# Reading a nanobody interface, one candidate at a time

The target is a TetR family transcriptional regulator.

Target sequence: MSGLRERKKAKTRAAIQEHALRLFRDQGYAETTVQEIAAAAEVSPATFFRYFPTKEDTIVFDRLDPLMIELFRGQPAGLHPTEALRAAIRQSLDVLSEDEWALESQRQRLVMSVPELRARMLDQLYSGIDLLAELAAERTGRSADDFAVRAWAGAVVGVVMATYQFLALDAPLAEYLKTMDQAFDELAKLSLEPHAT

Starting nanobody: QVQLVESGGGLVQPGGSLRLSCAASGFTFRKYWFNWYRQVPGQGLEWVTSISYYGGTEYADSVKGRFTVSRDNPKSTVSLQMNSLKPEDTGVYYCMANRYSLPYEEHWGQGTQVTVSS

Predicted complex (target, then binder):
């Protein structure tokens, strides 16, 4: 029963984001107000602010997608955090239709084209180190403050940023996934393991 | 356990000022955004202002320019400076902490009364 309530909240949040993206695209980011977004989503301003603290946050996600977090936690217990994350990312993206991927590409293009949104996205990627450290700590039984755990979380963010900057924002989903996998593979190839002496 | 405790409410004359405080405990403060809501007599719950975990703010049109929200992460407090108060600002003011997670997190204080009357 708690799952039904959470799905309704996720649906409301998604509807707000959908209408925000449409309005930003159709009339411009700066020209769109929270009141207009709330009206389009058929919610009150009071309800809007239960889900998003600002207009910017309708487009720039402040944490990993809840579906990807759930998929990460559901990976086989013996799987290394990197491989668990790869699987979770692929699974979370595999459910997208072509139209849904096109909308995600439009969102990413908008974020990169508006300086304040781009800056907010970079701040949120930096803050994502804490979340990734928590997830890896859960999986490994280590502390989230363990330096190896935090170093791993930092490296993951670095891979994500490199992939994001490397690809054209309108790349097909298959190309996006291939490039992400290549970035993780290149990281693994770096001579970062001490030579046994 | 999670707690939000509002303080600083009271009786003030029109044109006066009050500073509300919301003290948070039992969770990692910097991971949450905060809202102030008010319950005006005879009306539903009205949103007043929002502050993100990065310090971005939004204000209801009725309070813009008169109210200022701020947060102090080291002290785990959110403040609402209310200037040029009007009788229509009378109500119970609630602090609320939000975090998008699964399950979705939403925590409310018990409220503090603000009365603006001559």
């Amino acid at each position: 029963m708690s799952g039904l309530r959470e799905r309704k909240k996720a649906k409301t949040r998604a509807a707000i984001q959908e209408h925000a993206l449409r309005l930003f695209r159709d009339q411009g980011y700066a020209e769109t107000t929270v009141q207009e977004i709330a009206a389009a989503a058929e919610v009150s301003p009071a309800t809007f602010f239960r889900y998003f603290p600002t207009k910017e946050d309708t487009i720039v996600f402040d944490r990993l997608d809840p579906l990807m977090i759930e998929l990460f936690r559901g990976q086989p217990a013996g799987l290394h955090p990197t491989e668990a994350l790869r699987a979770a990312i692929r699974q979370s993206l595999d459910v997208l239709s072509e139209d849904e991927w096109a909308l995600e590409s439009q969102r990413q293009r908008l974020v990169m084209s508006v300086p304040e949104l781009r800056a907010r996205m970079l701040d949120q990627l930096y803050s994502g180190i804490d979340l990734l450290a928590e997830l890896a700590a859960e999986r490994t039984g280590r502390s989230a403050d363990d330096f190896a755990v935090r170093a791993w979380a930092g490296a993951v963010v670095g891979v994500v940023m490199a992939t994001y900057q490397f690809l054209a924002l309108d790349a097909p989903l298959a190309e996006y996934l291939k490039t992400m996998d290549q970035a993780f593979d290149e990281l693994a190839k770096l001579s970062l393991e001490p030579h046994a002496t | 356990q999670v707690q939000l405790v509002e303080s600083g409410g009271g009786l003030v004359q029109p044109g006066g000022s009050l500073r509300l405080s919301c003290a948070a405990s039992g969770f990692t403060f910097r991971k949450y955004w905060f809202n102030w809501y008010r319950q005006v007599p005879g009306q539903g719950l009205e949103w007043v202002t929002s502050i993100s975990y990065y310090g971005g703010t939004e204000y209801a049109d009725s309070v813009k320019g008169r109210f200022t929200v701020s947060r102090d992460n080291p002290k785990s407090t959110v403040s609402l400076q209310m200037n040029s108060l009007k009788p229509e600002d009378t109500g119970v003011y609630y602090c609320m902490a939000n975090r998008y997670s699964l399950p979705y997190e939403e925590h409310w204080g018990q409220g503090t009364q603000v009365t603006v009357s001559s």

Nothing here has been tested at the bench: the structures and the binding outcomes alike are computed predictions.

## 1. Positions 50, 52 and 100

Q: In the starting design, the best design so far, Ser50 and Ser52 in CDR2 pack on the target's Pro53, and Ser50's side chain also hydrogen-bonds to that residue's backbone. Tyr100 in CDR3 packs on the target's Arg13 and Pro66. What's the binding outcome of p.Ser50Asp, p.Ser52Tyr and p.Tyr100Leu together?

A: A reduction, by prediction, so the starting design stays in place. The model gives no trustworthy pose, leaving the new contacts unknown. One possible reason is that Tyr52 is far bulkier than serine and crowds Pro53.

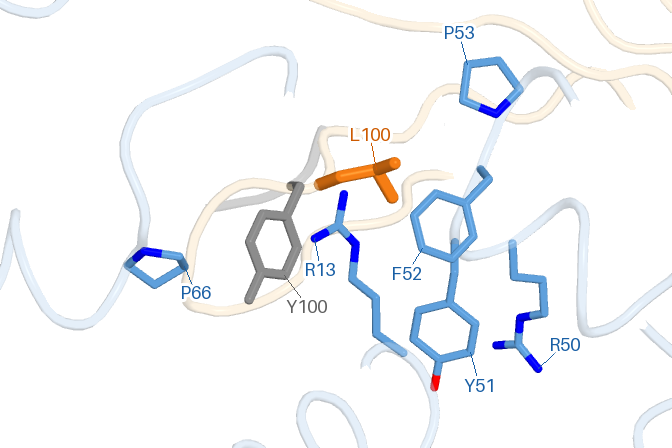
Close-up of p.Tyr100Leu laid onto the earlier design's pose, old side chain gray, new one orange and target residues blue, including Arg13, Tyr51 and Pro66. Each close-up shows one of several predicted models, with close polar atoms joined by dashes; the text goes by what most predictions agree on, which may be fewer bonds.

## 2. Positions 33 and 103

Q: Trp33 in CDR1 packs on the target's Tyr51 and Pro53 and hydrogen-bonds to the backbone of its Phe49. Pro103 in CDR3 packs on the target's Glu6. Tell me what p.Trp33Arg with p.Pro103Ala does to affinity for the target.

A: It is predicted to lower it, and the best design so far is unchanged. Where the new side chains settle is unclear. Perhaps Arg33 suffers by trading a broad aromatic ring for a charge beside Tyr51 and Pro53.

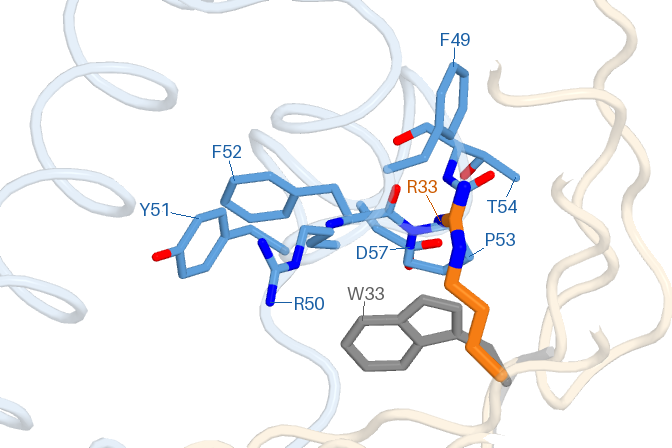
Close-up of p.Trp33Arg laid onto the earlier design's pose, with target residues including Phe49, Tyr51 and Pro53.

## 3. Positions 54, 58 and 100

Q: Tyr54 in CDR2 packs on the target's Arg120 and hydrogen-bonds to its Ser127. Glu58, also in CDR2, packs on the target's Phe49 and Thr54 but sits near the like-charged Glu56. Tyr100 still packs on Arg13 and Pro66. Is binding gained or reduced with p.Tyr54Trp, p.Glu58Trp and p.Tyr100Leu?

A: Reduced, the model predicts, and the candidate is set aside. No reliable contacts can be read for it. Two bulky tryptophans may be hard to fit here, though the three mutations cannot be separated.

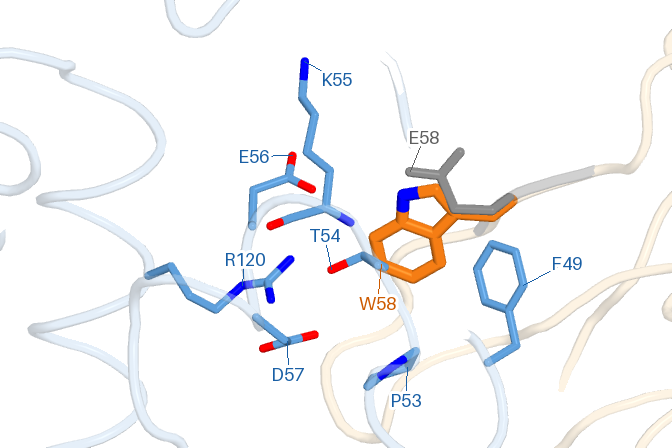
Close-up of p.Glu58Trp laid onto the earlier design's pose, with target residues including Phe49, Thr54 and Glu56.

## 4. Position 52

Q: Ser52 in CDR2 packs on the target's Pro53. Can you tell me, please, whether binding to the target gets worse or better with the p.Ser52Thr variant?

A: Better, most likely, according to the prediction, and this candidate becomes the best design so far. Thr52 keeps the packing on Pro53, and its extra methyl group may add a little nonpolar contact. Elsewhere, Tyr54 gains a hydrogen bond to the target's Asp57 and Tyr104 packs on Arg13, while Tyr100 loses its packing on Arg13 and Met96 its packing on Arg50.

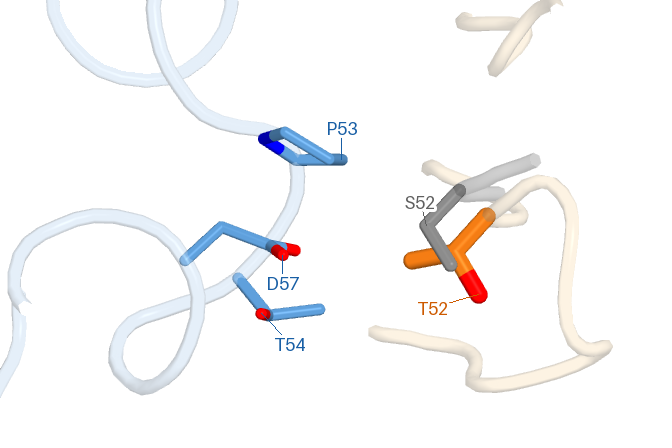
Close-up of p.Ser52Thr, with target residues Pro53, Thr54 and Asp57.

## 5. Positions 102 and 104

Q: Both residues are in CDR3. Leu102 packs on the target's Pro66, and Tyr104 on its Arg13 and Tyr51. Quick sanity check on p.Leu102Pro with p.Tyr104Trp: gain, loss, or wash?

A: A wash, as predicted, so the best design so far remains. Pro102 packs on Pro66 and Ile69. Trp104 packs on Arg13 and Pro66, and its backbone hydrogen-bonds to the target's Glu6 and Lys9. Against that, Asn35 loses its hydrogen bond to the backbone of Phe49, and Tyr54 its bond to Asp57. Gains and losses may simply offset each other.

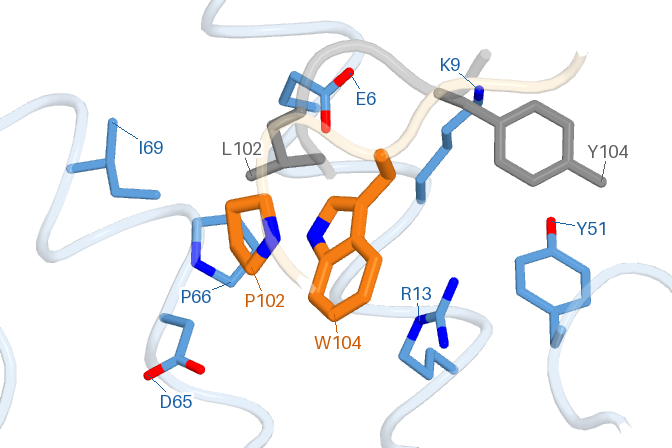
Close-up of p.Tyr104Trp and p.Leu102Pro, with target residues including Glu6, Arg13, Tyr51 and Pro66.

## 6. Positions 58, 98 and 106

Q: Glu58 packs on the target's Phe49 and Thr54. In CDR3, Asn98's side chain hydrogen-bonds to the backbone of the target's Arg50, and Glu106 forms a salt bridge with that same arginine. What's the binding outcome of p.Glu58Gln, p.Asn98Gly and p.Glu106Arg?

A: A large reduction is predicted, and nothing is carried forward. The new arrangement cannot be modelled with confidence. Arg106 would probably repel Arg50 where Glu106 attracted it.

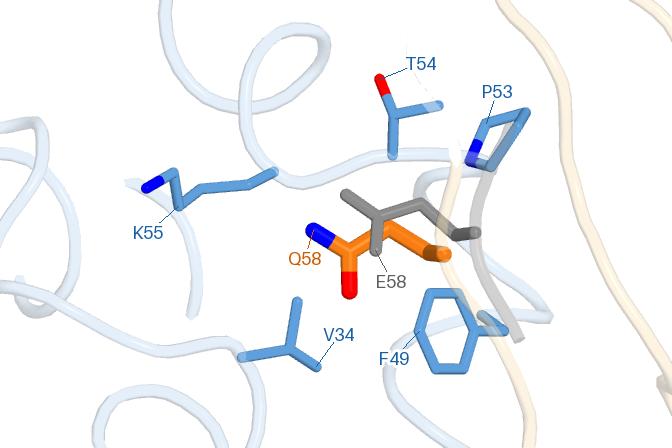
Close-up of p.Glu58Gln, with target residues including Phe49, Pro53 and Thr54.

## 7. Positions 35, 58 and 102

Q: Asn35 in CDR1 hydrogen-bonds to the backbone of the target's Phe49. Glu58 packs on Phe49 and Thr54, and Leu102 on Pro66. Tell me what p.Asn35Ser, p.Glu58Phe and p.Leu102Ile do to affinity for the target.

A: They are predicted to lower it sharply, and the earlier design holds its place. Its contacts are left undefined. Ser35, shorter than asparagine, may not reach Phe49's backbone, but the blame cannot be assigned to one mutation.

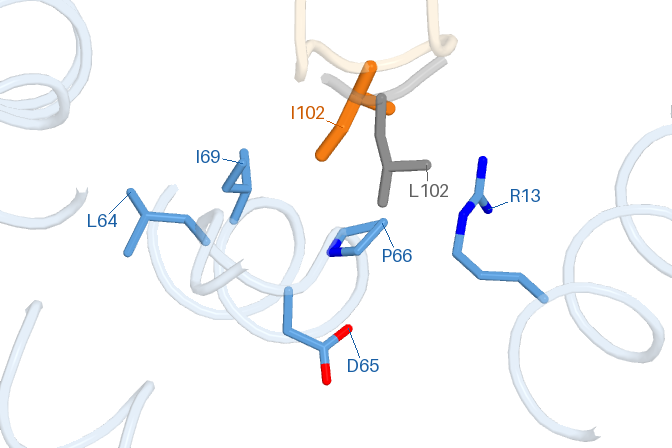
Close-up of p.Leu102Ile, with target residues including Asp65, Pro66 and Ile69.

## 8. Position 100

Q: In the best design so far, Tyr100 hydrogen-bonds to the target's Asp57 and packs on Asp57 and Phe61. Is binding gained or reduced with p.Tyr100Met alone?

A: Reduced, in the model's estimate, so tyrosine stays. The model does not place Met100 dependably. Methionine has no hydroxyl group, so the hydrogen bond to Asp57 is probably lost.

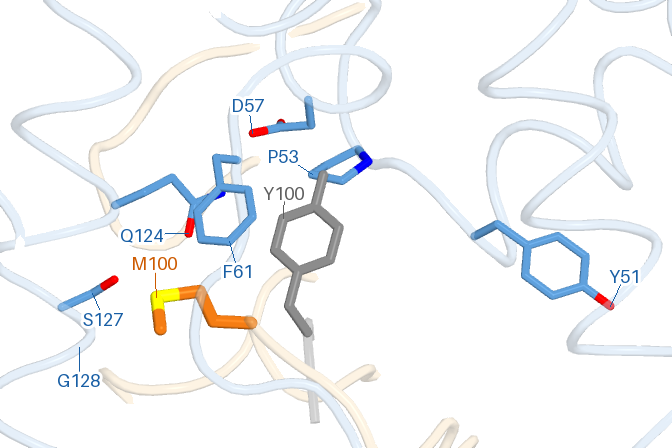
Close-up of p.Tyr100Met, with target residues including Asp57, Phe61 and Gln124.

## 9. Positions 35 and 54

Q: Asn35 hydrogen-bonds to the backbone of the target's Phe49. Tyr54 hydrogen-bonds to the target's Asp57 and Arg120 and packs on Arg120. Can you tell me, please, whether binding to the target gets worse or better with the p.Asn35Trp and p.Tyr54Gln variant?

A: Much worse, most likely, by prediction, and the candidate is dropped. Its contacts can't be read. Trp35 is much larger than asparagine and may not fit, though Gln54 could share the cost.

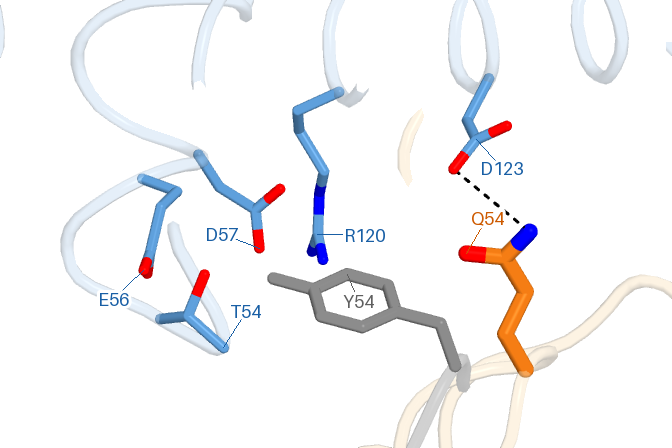
Close-up of p.Tyr54Gln, with target residues including Asp57, Arg120 and Asp123.

## 10. Positions 50, 100 and 106

Q: Ser50 packs on the target's Pro53, Tyr100 hydrogen-bonds to Asp57 and packs on Asp57 and Phe61, and Glu106 holds its salt bridge with Arg50. Quick sanity check on p.Ser50Tyr, p.Tyr100Phe and p.Glu106Leu: gain, loss, or wash?

A: A heavy loss is predicted, and the best design so far stands. The pose is too uncertain to show what replaces the old contacts. Leu106 carries no charge to pair with Arg50, a plausible part of the cost.

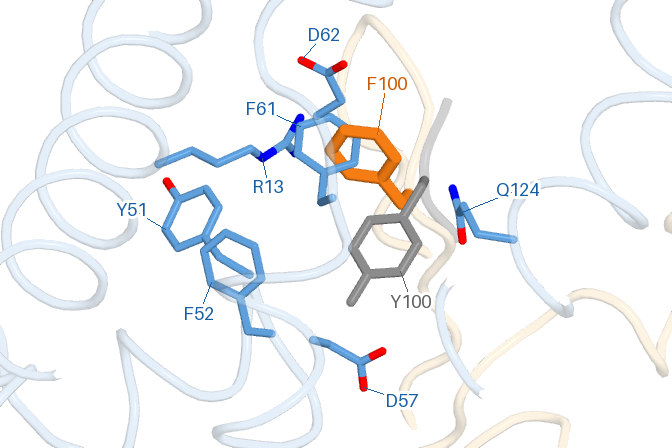
Close-up of p.Tyr100Phe laid onto the earlier design's pose, with target residues including Arg13, Asp57 and Phe61.

## 11. Positions 33, 54 and 100

Q: Trp33 packs on the target's Tyr51 and Pro53. Tyr54 touches Asp57 and Arg120, and Tyr100 touches Asp57 and Phe61. What's the binding outcome of p.Trp33Gly, p.Tyr54Asp and p.Tyr100Ile?

A: A large reduction, the prediction says, and the design is not kept. No dependable interface emerges. Three aromatic side chains vanish at once, which probably strips away much of the packing.

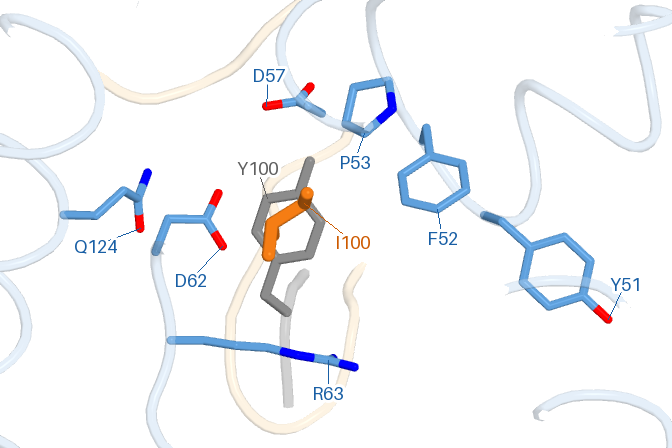
Close-up of p.Tyr100Ile, with target residues including Tyr51, Asp57 and Gln124.

## 12. Positions 50, 54 and 106

Q: Ser50 packs on the target's Pro53, Tyr54 contacts Asp57 and Arg120, and Glu106 is salt-bridged to Arg50. Tell me what p.Ser50Met, p.Tyr54Arg and p.Glu106Tyr do to affinity for the target.

A: The model expects them to lower it greatly, so the previous best continues. The new contacts stay unresolved. Arg54 would bring positive charge towards the target's Arg120, a likely source of repulsion.

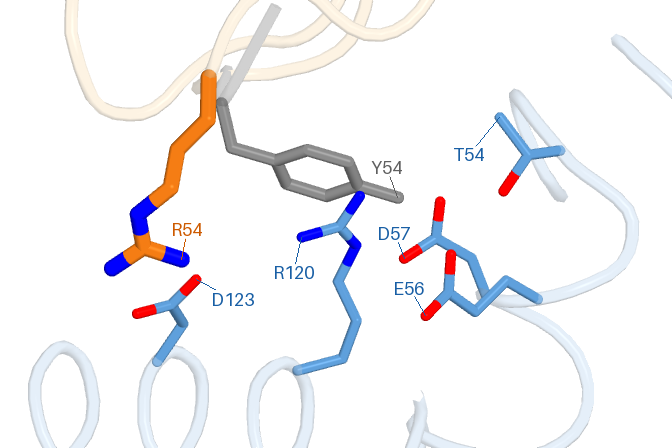
Close-up of p.Tyr54Arg laid onto the earlier design's pose, with target residues including Asp57, Arg120 and Asp123.

## 13. Positions 31 and 102

Q: Lys31 in CDR1 packs on the target's Asp130, and Leu102 in CDR3 on its Pro66. Is binding gained or reduced with p.Lys31Leu and p.Leu102Thr?

A: Gained, and by a wide margin, in the prediction; this is now the best design so far. The whole pose shifts. Leu31 still packs on Asp130, while Thr102 only grazes the target's Arg73. Trp33 now packs on Phe61 and Tyr53 on Ser127, but Arg30 comes near the like-charged Arg150. These contacts do not fully explain so large a gain, nor which mutation matters more.

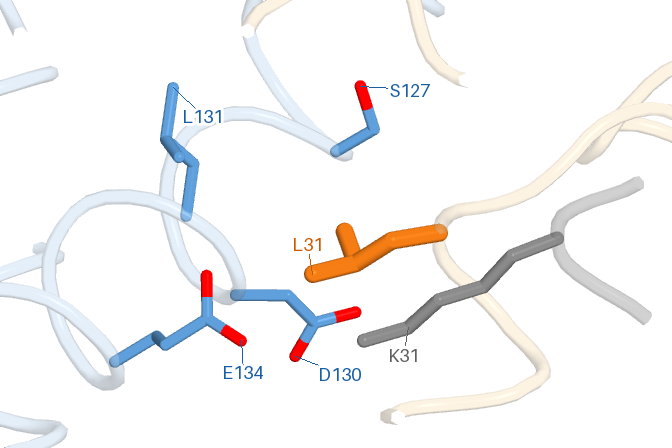
Close-up of p.Lys31Leu, with target residues Ser127, Asp130, Leu131 and Glu134.

## 14. Positions 100, 101 and 104

Q: In the shifted pose, all three CDR3 residues have new surroundings. Tyr100 packs on the target's Phe61, Asp65, Gln124 and Leu131, Ser101 on Leu131, and Tyr104 on Lys9, Ala10, Arg13 and Tyr51. Can you tell me, please, whether binding to the target gets worse or better with the p.Tyr100Met, p.Ser101Phe and p.Tyr104Asp variant?

A: Better, most likely, the model predicts, and the candidate becomes the best design so far. Met100 packs on Gln124 and Ser127. Phe101 packs on Asp65, Gln124, Ser127, Gly128 and Leu131. Asp104 forms a salt bridge with Arg13, though it lies near the like-charged Glu6. Phe101's large ring and Asp104's charge may both help, but this candidate cannot separate them.

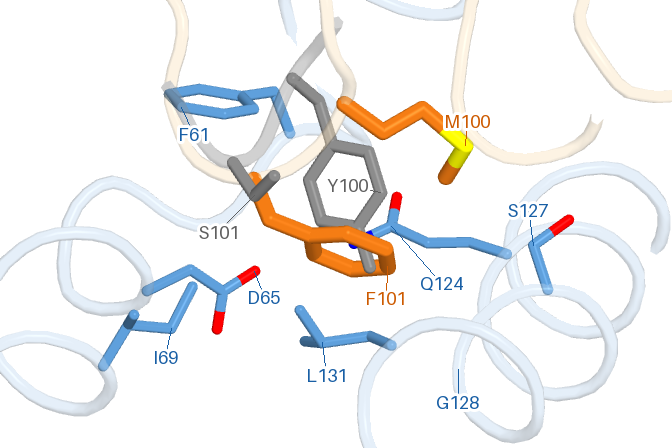
Close-up of p.Ser101Phe and p.Tyr100Met, with target residues including Asp65, Gln124, Ser127 and Leu131.

## 15. Position 101

Q: Phe101 packs on the target's Asp65, Gln124, Ser127, Gly128 and Leu131. Quick sanity check on p.Phe101Ala: gain, loss, or wash?

A: A loss, by prediction, so phenylalanine stays. Ala101 makes only faint contact with Pro66, Ile69 and Leu131, and Asn98 loses its hydrogen bond to the backbone of Arg50. Alanine is probably too small to fill the space the ring occupied.

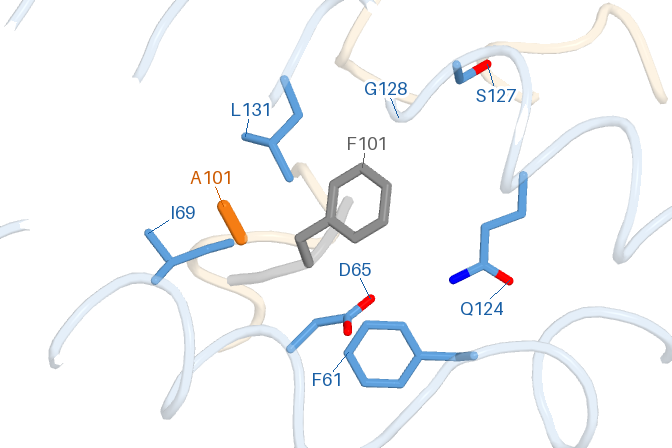
Close-up of p.Phe101Ala, with target residues including Asp65, Gln124, Ser127 and Leu131.

## 16. Positions 33, 100 and 103

Q: Trp33 packs on the target's Tyr51, Phe52 and Pro53, and Met100 on Gln124 and Ser127. Pro103 packs on Arg13, and its backbone hydrogen-bonds to it. What's the binding outcome of p.Trp33Tyr, p.Met100Tyr and p.Pro103Tyr?

A: A reduction is predicted, and the best design so far is kept. Tyr33 packs only on Pro53, though its side chain hydrogen-bonds to the backbones of Arg50 and Tyr51. Tyr100 has just slight contact with the target, while Tyr103 keeps Pro103's contacts and adds Phe61. The smaller ring at 33 may cost packing, but the three mutations are not separated.

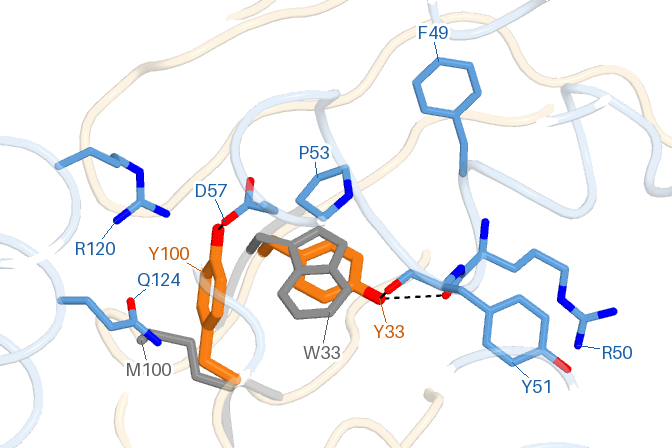
Close-up of p.Trp33Tyr and p.Met100Tyr, with target residues including Arg50, Tyr51, Pro53 and Gln124.

## What this target wants from a binder

The overall best is candidate 14, predicted to bind far better than the starting design. It carries p.Lys31Leu, p.Ser52Thr, p.Tyr100Met, p.Ser101Phe, p.Leu102Thr and p.Tyr104Asp.

Final nanobody: QVQLVESGGGLVQPGGSLRLSCAASGFTFRLYWFNWYRQVPGQGLEWVTSITYYGGTEYADSVKGRFTVSRDNPKSTVSLQMNSLKPEDTGVYYCMANRMFTPDEEHWGQGTQVTVSS

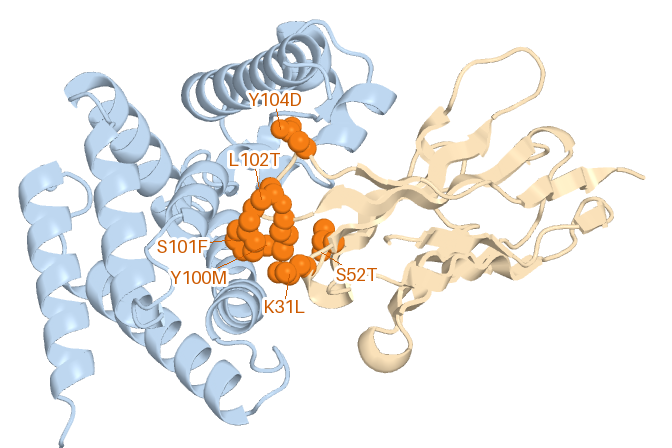
The whole final complex, target pale blue and binder pale orange, with the side chains that differ from the start as orange spheres.

The clearest lessons come from mutations tried alone. At position 52, the predictions favor a small side chain with a methyl group, threonine, against the target's Pro53. At 101 they favor a large aromatic ring over alanine, packed among Asp65, Gln124 and Leu131. Position 100 depends on context: methionine alone is predicted to hurt in the earlier pose, yet it belongs to the best design after the pose shifts.

Other lessons are less certain, because the mutations came in groups. The predictions favor keeping an acidic residue at 106 to pair with the target's Arg50; arginine, leucine and tyrosine all appear there only in much weaker candidates. They also favor tryptophan at 33 beside Tyr51 and Pro53, asparagine at 35 for Phe49's backbone, and tyrosine at 54 near Arg120. Serine at 50 and glutamate at 58 are likewise best left alone. Aspartate at 104, facing Arg13, and leucine at 31 come with predicted gains, but their own shares are unknown.

What to avoid, on these predictions, is placing positive charge near Arg50 or Arg120, giving up the aromatic ring at 33, or changing several working contacts at once.